The surface that this nanobody covered on its target, a DUF3077 domain-containing protein from Pseudomonas, was mostly helical. One helical stretch offered a row of largely charged side chains, another offered a largely hydrophobic face, and loop residues lay at the edges. Every structure here was computed, and each gain or loss in binding was a model's judgment of a predicted interface, with nothing measured.

The target sequence was: MKKIVPDPPTDQPTFYVLTTPPLTREQAIARATSLMHRLSKAGEEYLKAETDEEIIFALDTLEILNEVLGGLISHIKRLESAS

The starting nanobody was: DVQLVESGGGLVQPGGSLRLSCAASGDIILVFDMGWYRQAPGKQRELVATITPTRSTKYADSVKGRFTISRDNAKNTVYLQMNSLRPEDTAVYYCNAEVLDLSVDVDDYWGQGTLVTVSS

Folding the sequences together gives this model.
């Protein structure tokens, strides 16, 4: 089962990634790297946006990508701390 | 799971028109580029048109001026308006979308295909 929802209380931030099984360190780093590339492409789309609707959509996309990437980085930090 | 479902294919005479639709649904965080590809019997799949979330487009030379790609971001749906159809446009048309899904993976998804036949 794969979804993005808050885990049961673990002292954690506003966003996290839940997968089954949980991402390994290597998997999480690979996904984070992919999202960084996608974030850059989304930035280029923002620069091309012309209408107000396109601009708002592009900024919302950047915000969502940033939040997801932040969750992945938090996951990686927890994995590094546990080792 | 993410699903792409095409519709709008069929039999049409040369010079006719068809409009294809493809909706993405399922465990989606974001849909990025969407597009249409086609494959005629015995040939390799070829790009027809792509469209970005901000509606920047790209077309194969063979369809420029006759086909128009568009999208509705609220419905995660891409369209292909095909005008001035010719026998060489006969193919199975596949929808493609690049999707960030709930497993936090960015991947390409494909529809099952819809057959377009242009014949007199």
């Amino acid at each position: 089962m794969k979804k993005i929802v808050p885990d049961p209380p673990t002292d954690q931030p506003t966003f996290y990634v839940l997968t089954t099984p949980p991402l390994t360190r290597e998997q999480a780093i690979a996904r984070a790297t992919s999202l960084m590339h996608r974030l850059s492409k989304a930035g280029e789309e923002y620069l091309k946006a012309e209408t107000d609707e396109e601009i708002i959509f592009a900024l919302d996309t950047l915000e969502i990508l940033n939040e997801v990437l932040g969750g992945l980085i938090s996951h990686i930090k927890r994995l590094e701390s546990a080792s | 799971d993410v699903q792409l479902v095409e519709s709008g294919g069929g039999l049409v005479q040369p010079g006719g028109s068809l409009r294809l639709s493809c909706a993405a649904s399922g465990d989606i965080i974001l849909v990025f580029d969407m597009g249409w590809y086609r494959q005629a019997p015995g040939k390799q799949r070829e790009l027809v048109a792509t469209i970005t979330p901000t509606r920047s487009t790209k077309y194969a030379d063979s369809v420029k001026g006759r086909f128009t790609i568009s999208r509705d971001n609220a419905k995660n749906t891409v369209y292909l308006q095909m005008n001035s159809l010719r026998p060489e446009d006969t193919a199975v048309y596949y929808c493609n979308a690049e999707v960030l899904d709930l497993s936090v993976d960015v991947d390409d998804y494909w529809g099952q295909g819809t057959l377009v036949t242009v014949s007199s």

Residues are numbered sequentially along each chain, without an antibody numbering scheme. At the start, the binder's CDR1 set Ile29, Leu30 and Phe32 against mostly hydrophobic target residues, CDR2 hydrogen-bonded to target Glu45, and CDR3 engaged target Arg31, Leu35 and Arg38. Each mutant was built on the working design, the best so far, and compared with it. All changes were in the binder.

The first mutant, L30P with T54N, ranked worse and was dropped. In CDR1, Leu30 had rested against the target's Ile64 and Leu65, whereas proline, which is shorter and constrains the backbone, made no lasting contact. In CDR2, Asn54 hydrogen-bonded to the backbone of target Glu45, but the binder's Thr52 lost its hold on that residue. Either loss could have mattered.

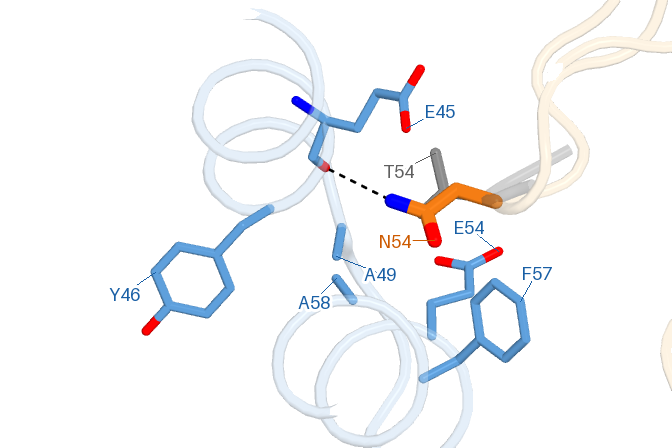
T54N near target Glu45, Ala49 and Glu54, with the old side chain in gray, the new one in orange and target residues in blue. In every panel, a dashed line is a polar contact in that particular model; the text counts only contacts that most of the models share.

With R55S, L100G and S103R, the modelled interface deteriorated sharply, and the starting design stayed. In CDR3, Leu100 had covered target Leu35 and the backbone of Ser103 had bonded to target Arg31, while Arg55 in CDR2 had only grazed the target. The mutant could not be placed reliably, so its contacts were unknown. Removing a hydrophobic side chain and putting an arginine near another arginine were both plausible causes.

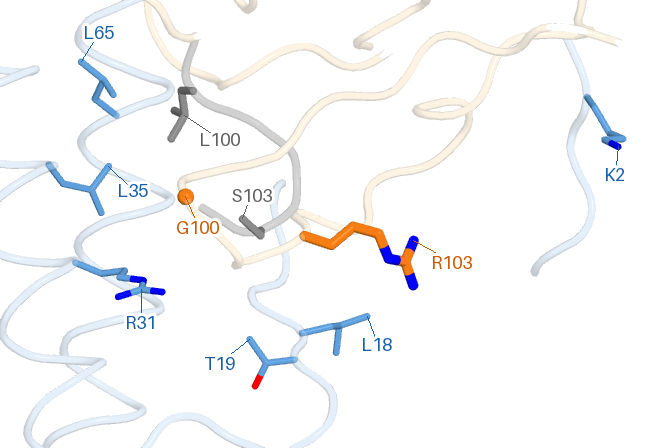
S103R and L100G, with target Arg31, Leu35 and Leu65.

F32Y and T52K together were far inferior by the score and were discarded. Phe32 had lain against the target's Arg38 and Leu65, but tyrosine only brushed target Thr61. Lysine at 52 might have paired with target Glu45, yet it found no stable partner. The whole binder shifted, losing the salt bridge from its Glu98 to target Arg38 and the contact of its framework Asn73 with target Phe57.

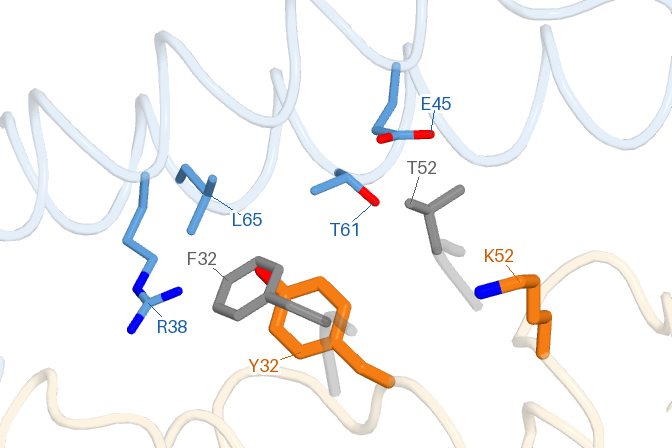
F32Y and T52K, with target Arg38, Glu45, Thr61 and Leu65.

I29L plus T54S left the ranking essentially unchanged, and neither was kept. Leucine made only glancing contact with target Ile4, which isoleucine had leaned on. Serine retained threonine's hydroxyl and its hydrogen bond to target Glu45, and added a backbone bond. These conservative swaps seemed to trade small gains for small losses.

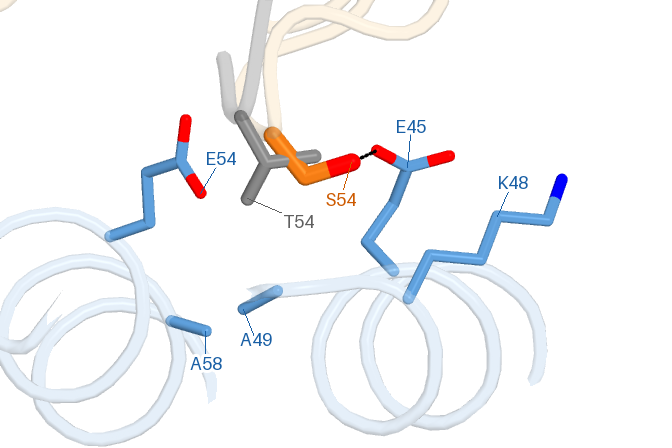
T54S, with target Glu45, Lys48, Ala49 and Glu54.

The pair F32E and E98Y underperformed badly in silico and was set aside. It removed both the aromatic ring that touched the target's Arg38 and Leu65 and the carboxylate that paired with Arg38. No trustworthy binding arrangement emerged, perhaps because two interactions with the same arginine went at once.

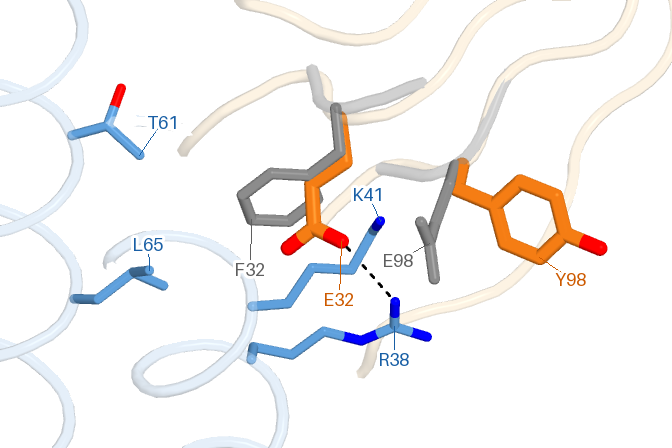
F32E and E98Y, with target Arg38, Lys41 and Leu65.

A mutant carrying T54N, L102I and D105N was level by the score, so the working design stood. Asn54 hardly reached target Glu45, and the binder's Thr52 again let go of it. Position 102 remained peripheral, while Asn105 stayed against target Arg31 without aspartate's salt bridge. New contacts from the binder's Val104 to target Leu35 and Val68 may have compensated. Since T54N was tolerated here, L30P became the likelier problem in the first mutant.

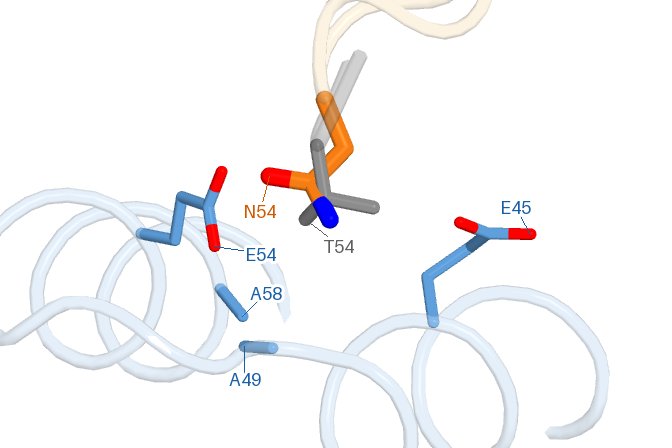
T54N, with target Glu45, Ala49, Glu54 and Ala58.

D33E with T54R was expected to hurt binding and was not adopted. Asp33 in CDR1 had formed a salt bridge with target Lys41, and glutamate, with the same charge but an extra carbon, held no contact. Arg54 lay against target Lys48, a like charge, instead of bonding to target Glu45. The example showed that keeping a charge need not keep its salt bridge.

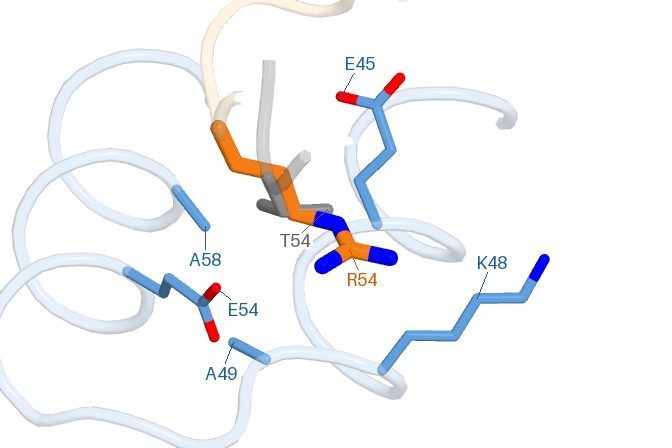
T54R, with target Glu45, Lys48 and Glu54.

Combining T54N with V104H made no appreciable difference in silico, and the start was retained. In CDR3, Val104 had touched target Val17 and made a backbone hydrogen bond to target Arg31. The larger histidine spread across the target's Tyr16, Val17, Val68 and Leu72 and bonded to the Val17 backbone. However, the binder's Asp105 lost its salt bridge to Arg31 and CDR2 loosened from target Glu45, possibly cancelling the gain.

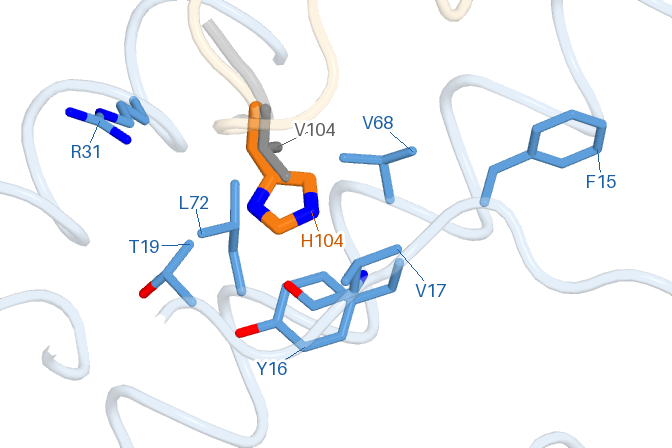
V104H, with target Tyr16, Val17, Arg31, Val68 and Leu72.

P53T and S56K, both in CDR2, ranked better and entered the working design. Pro53 had only skimmed target Phe57, whereas threonine settled against it. Ser56 had made no consistent contact, but lysine ran alongside target Lys48, hydrogen-bonded to its backbone and formed a salt bridge with target Glu50. Its length and positive tip appeared well suited to this acidic loop, although the two changes shared the credit.

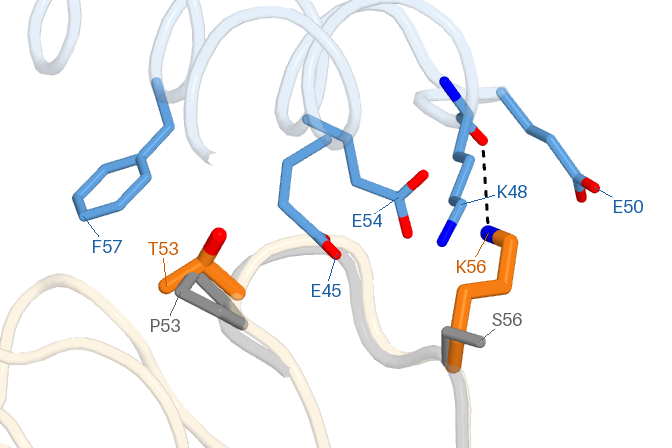
S56K and P53T, with target Lys48, Glu50 and Phe57.

F32Y with E98D ranked far worse than this new working design and was rejected. Tyr32 still touched the target's Arg38 and Leu65, and the shorter Asp98 still paired with Arg38. Elsewhere, the binder's Leu30 lost target Thr61 and its Arg55 lost a salt bridge to target Glu54, both contacts seen in the working design. These modest differences did not readily explain so large a fall.

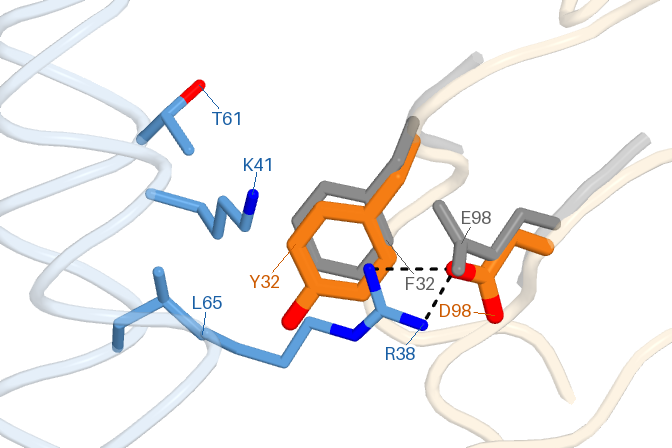
F32Y and E98D, with target Arg38, Lys41 and Leu65.

When F32Y was paired with R55K, the modelled interface deteriorated greatly, and neither change went forward. Tyrosine kept target Arg38 but lost target Leu65. Arg55 had bridged to the target's Glu53 and Glu54, which lysine scarcely reached. Every mutant containing F32Y had now fared poorly, suggesting that an added hydroxyl fitted badly at this partly hydrophobic spot, though it was never tested alone.

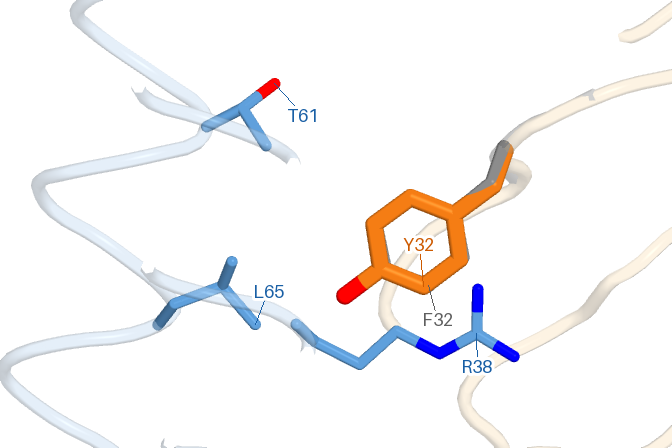
F32Y, with target Arg38, Thr61 and Leu65.

L30Q together with K56S was inferior by the score and was left behind. Polar glutamine kept target Thr61 but gave up leucine's hydrophobic partners, target Ile64 and Leu65. Returning position 56 to serine erased the contacts with the target's Lys48 and Glu50. Both changes removed interactions, so the blame could not be divided.

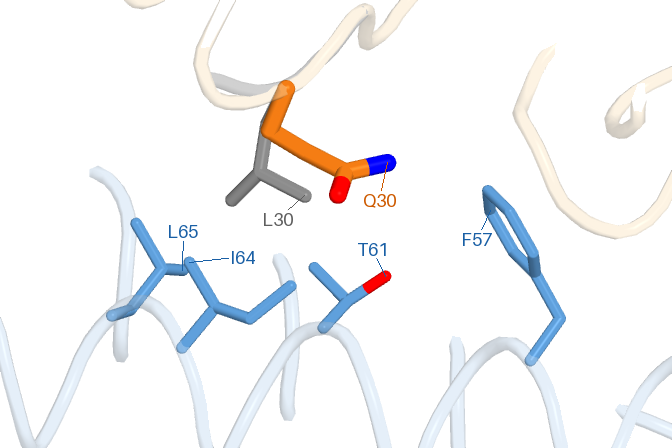
L30Q, with target Thr61, Ile64 and Leu65.

The triple mutant T54V, R55K and L102Y outperformed the working design in silico and replaced it. Valine has roughly threonine's shape without the hydroxyl, and it exchanged the hydrogen bond to target Glu45 for broader packing against the target's Glu45, Lys48, Ala49 and Glu54. Charged side chains have nonpolar stems, which probably suited it. Lys55 kept a salt bridge to target Glu53, while Tyr102 reached the target's Lys2 and Ile4, where leucine had made little contact anywhere. The presence of R55K here also strengthened the earlier suspicion of F32Y.

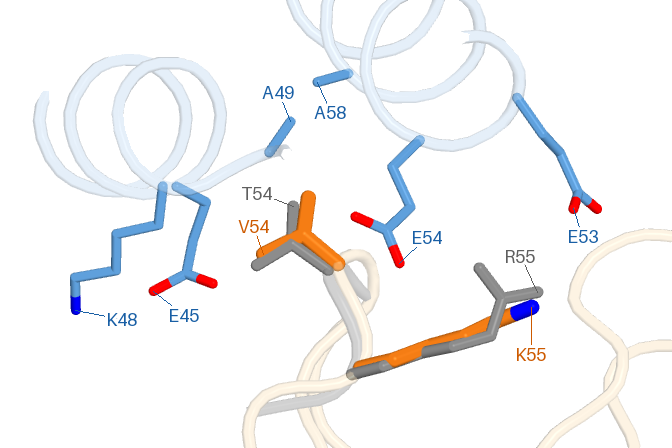
T54V and R55K, with target Glu45, Lys48, Ala49, Glu53 and Glu54.

V54F, E98D and Y102E were expected to hurt binding severely and were not retained. The bulky Phe54 moved toward the target's Ala42, Phe57 and Ala58, leaving Lys48 and Ala49, and the binder's Thr52 lost target Glu45. Glu98 had by now been bridging to both target Arg38 and Lys41, but aspartate reached only Arg38. Glu102 made none of tyrosine's contacts. Any of these could have contributed.

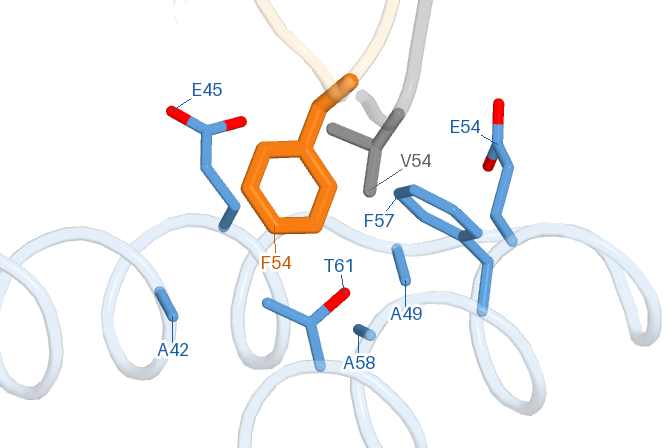
V54F, with target Ala42, Glu45, Phe57 and Ala58.

L100F with Y102F underperformed in silico, leaving the working design as it was. Phe100 kept leucine's partner, target Leu35, and added target Leu65 and Val68. Phe102, however, lost tyrosine's backbone hydrogen bond to target Lys2 and only grazed target Ile4. The extra hydrophobic contact either failed to offset that loss or came with crowding of its own.

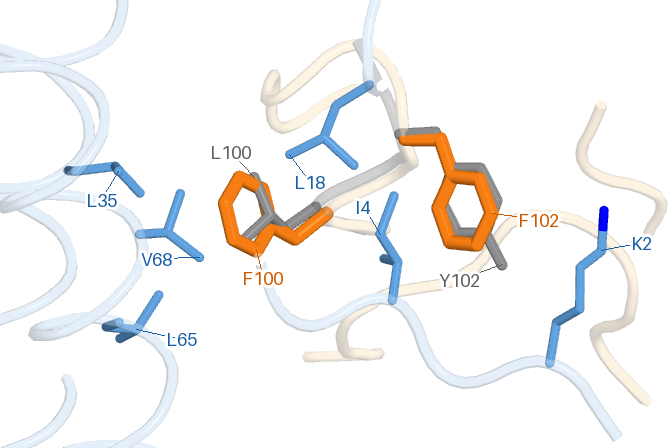
Y102F and L100F, with target Lys2, Ile4, Leu35, Leu65 and Val68.

I29R and V106T ranked far worse and were abandoned. Arginine left target Ile4 for target Ile64, bringing a charge to a hydrophobic surface. Thr106 in CDR3, like the valine before it, made only faint contact. The binder's Val104 also came away from the target's Val17 and Leu72, so disruption of the hydrophobic face was a reasonable explanation.

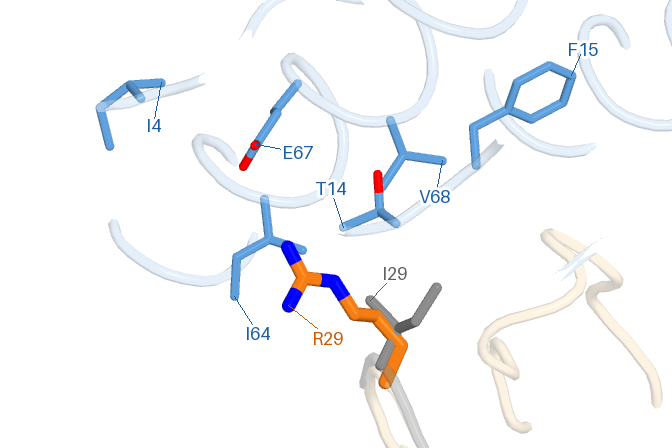
I29R, with target Ile4, Phe15, Ile64 and Val68.

With D105Q and V106L, the modelled interface improved, and both joined the working design. Asp105 had been lying against target Arg31 without a salt bridge, and the longer, neutral glutamine added a hydrogen bond. Leucine reached target Arg38, which valine had hardly touched. The binder's Asp33 also paired with Arg38, and its Glu98 drew against it. These gains apparently outweighed the loss of the binder's Thr52 bond to target Glu45 and its Val104 backbone bond to Arg31, as well as Asp33 sitting near the like-charged Glu45.

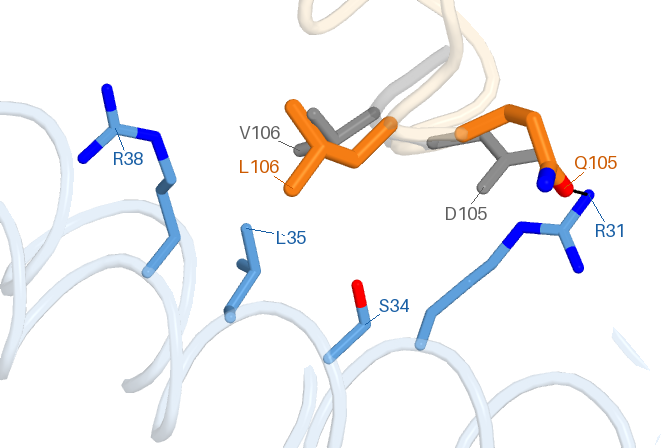
V106L and D105Q, with target Arg31, Ser34, Leu35 and Arg38.

L30R plus D33L was inferior by the score and was not carried forward. Arg30 hydrogen-bonded to target Thr61 but gave up the target's Ile64 and Leu65. Leucine at 33 removed the unfavorable charge near target Glu45, but also the salt bridge to target Arg38. Relieving that repulsion seemed insufficient to pay for the lost interactions.

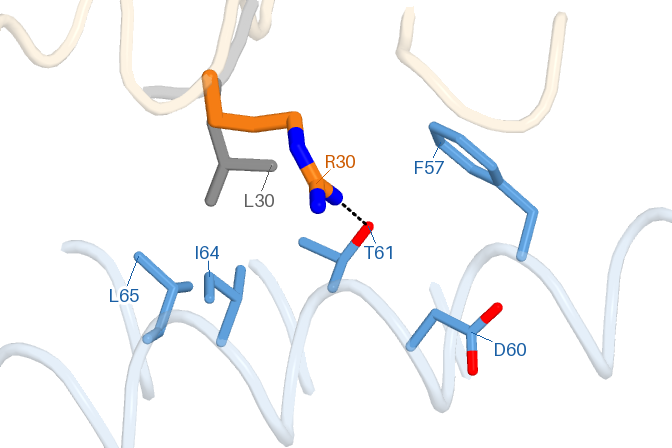
L30R, with target Thr61, Ile64 and Leu65.

The best design overall therefore carried P53T, T54V, R55K, S56K, L102Y, D105Q and V106L. It ranked far better than the start, and its interface was predicted with confidence.

Its sequence was: DVQLVESGGGLVQPGGSLRLSCAASGDIILVFDMGWYRQAPGKQRELVATITTVKKTKYADSVKGRFTISRDNAKNTVYLQMNSLRPEDTAVYYCNAEVLDYSVQLDDYWGQGTLVTVSS

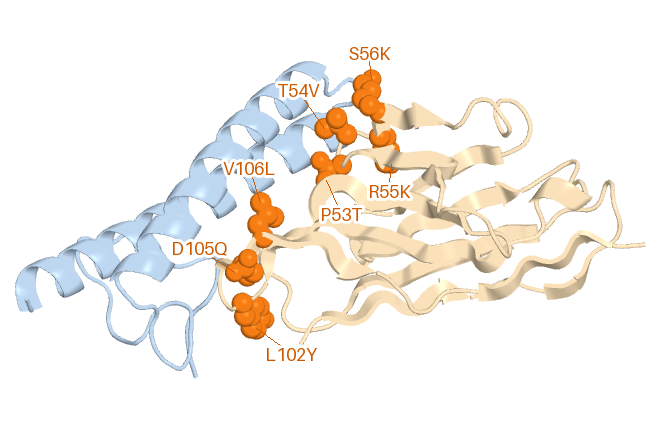
The final complex, with the target in pale blue, the binder in pale orange and side chains that differ from the start as orange spheres.

The predictions favored a binder that covered the target's hydrophobic face with nonpolar side chains: Ile29 on target Ile4, Leu30 on target Ile64 and Leu65, Leu100 on target Leu35, and Val104 among target Leu18, Leu35, Val68 and Leu72. Target Arg38 was best served by the binder's aromatic Phe32, acidic Asp33 and Glu98, and aliphatic Leu106. Target Arg31 was satisfied by hydrogen bonds from the binder's Ser103 backbone and Gln105, without a salt bridge. In CDR2, the predictions preferred Thr53 against target Phe57, a compact Val54 by target Glu45 and Ala49, and a long, positive Lys56 reaching target Glu50. The binder's Lys55 and Tyr102 were less certain contributors, as neither held a steady contact in the final model.

The computed results argued against proline or polar residues at binder position 30, arginine at 29, tyrosine or glutamate at 32, replacements for the acids at 33 and 98, and bulky residues at 54. Because every mutant combined changes, these preferences remained inferences, firmest where the same pattern recurred.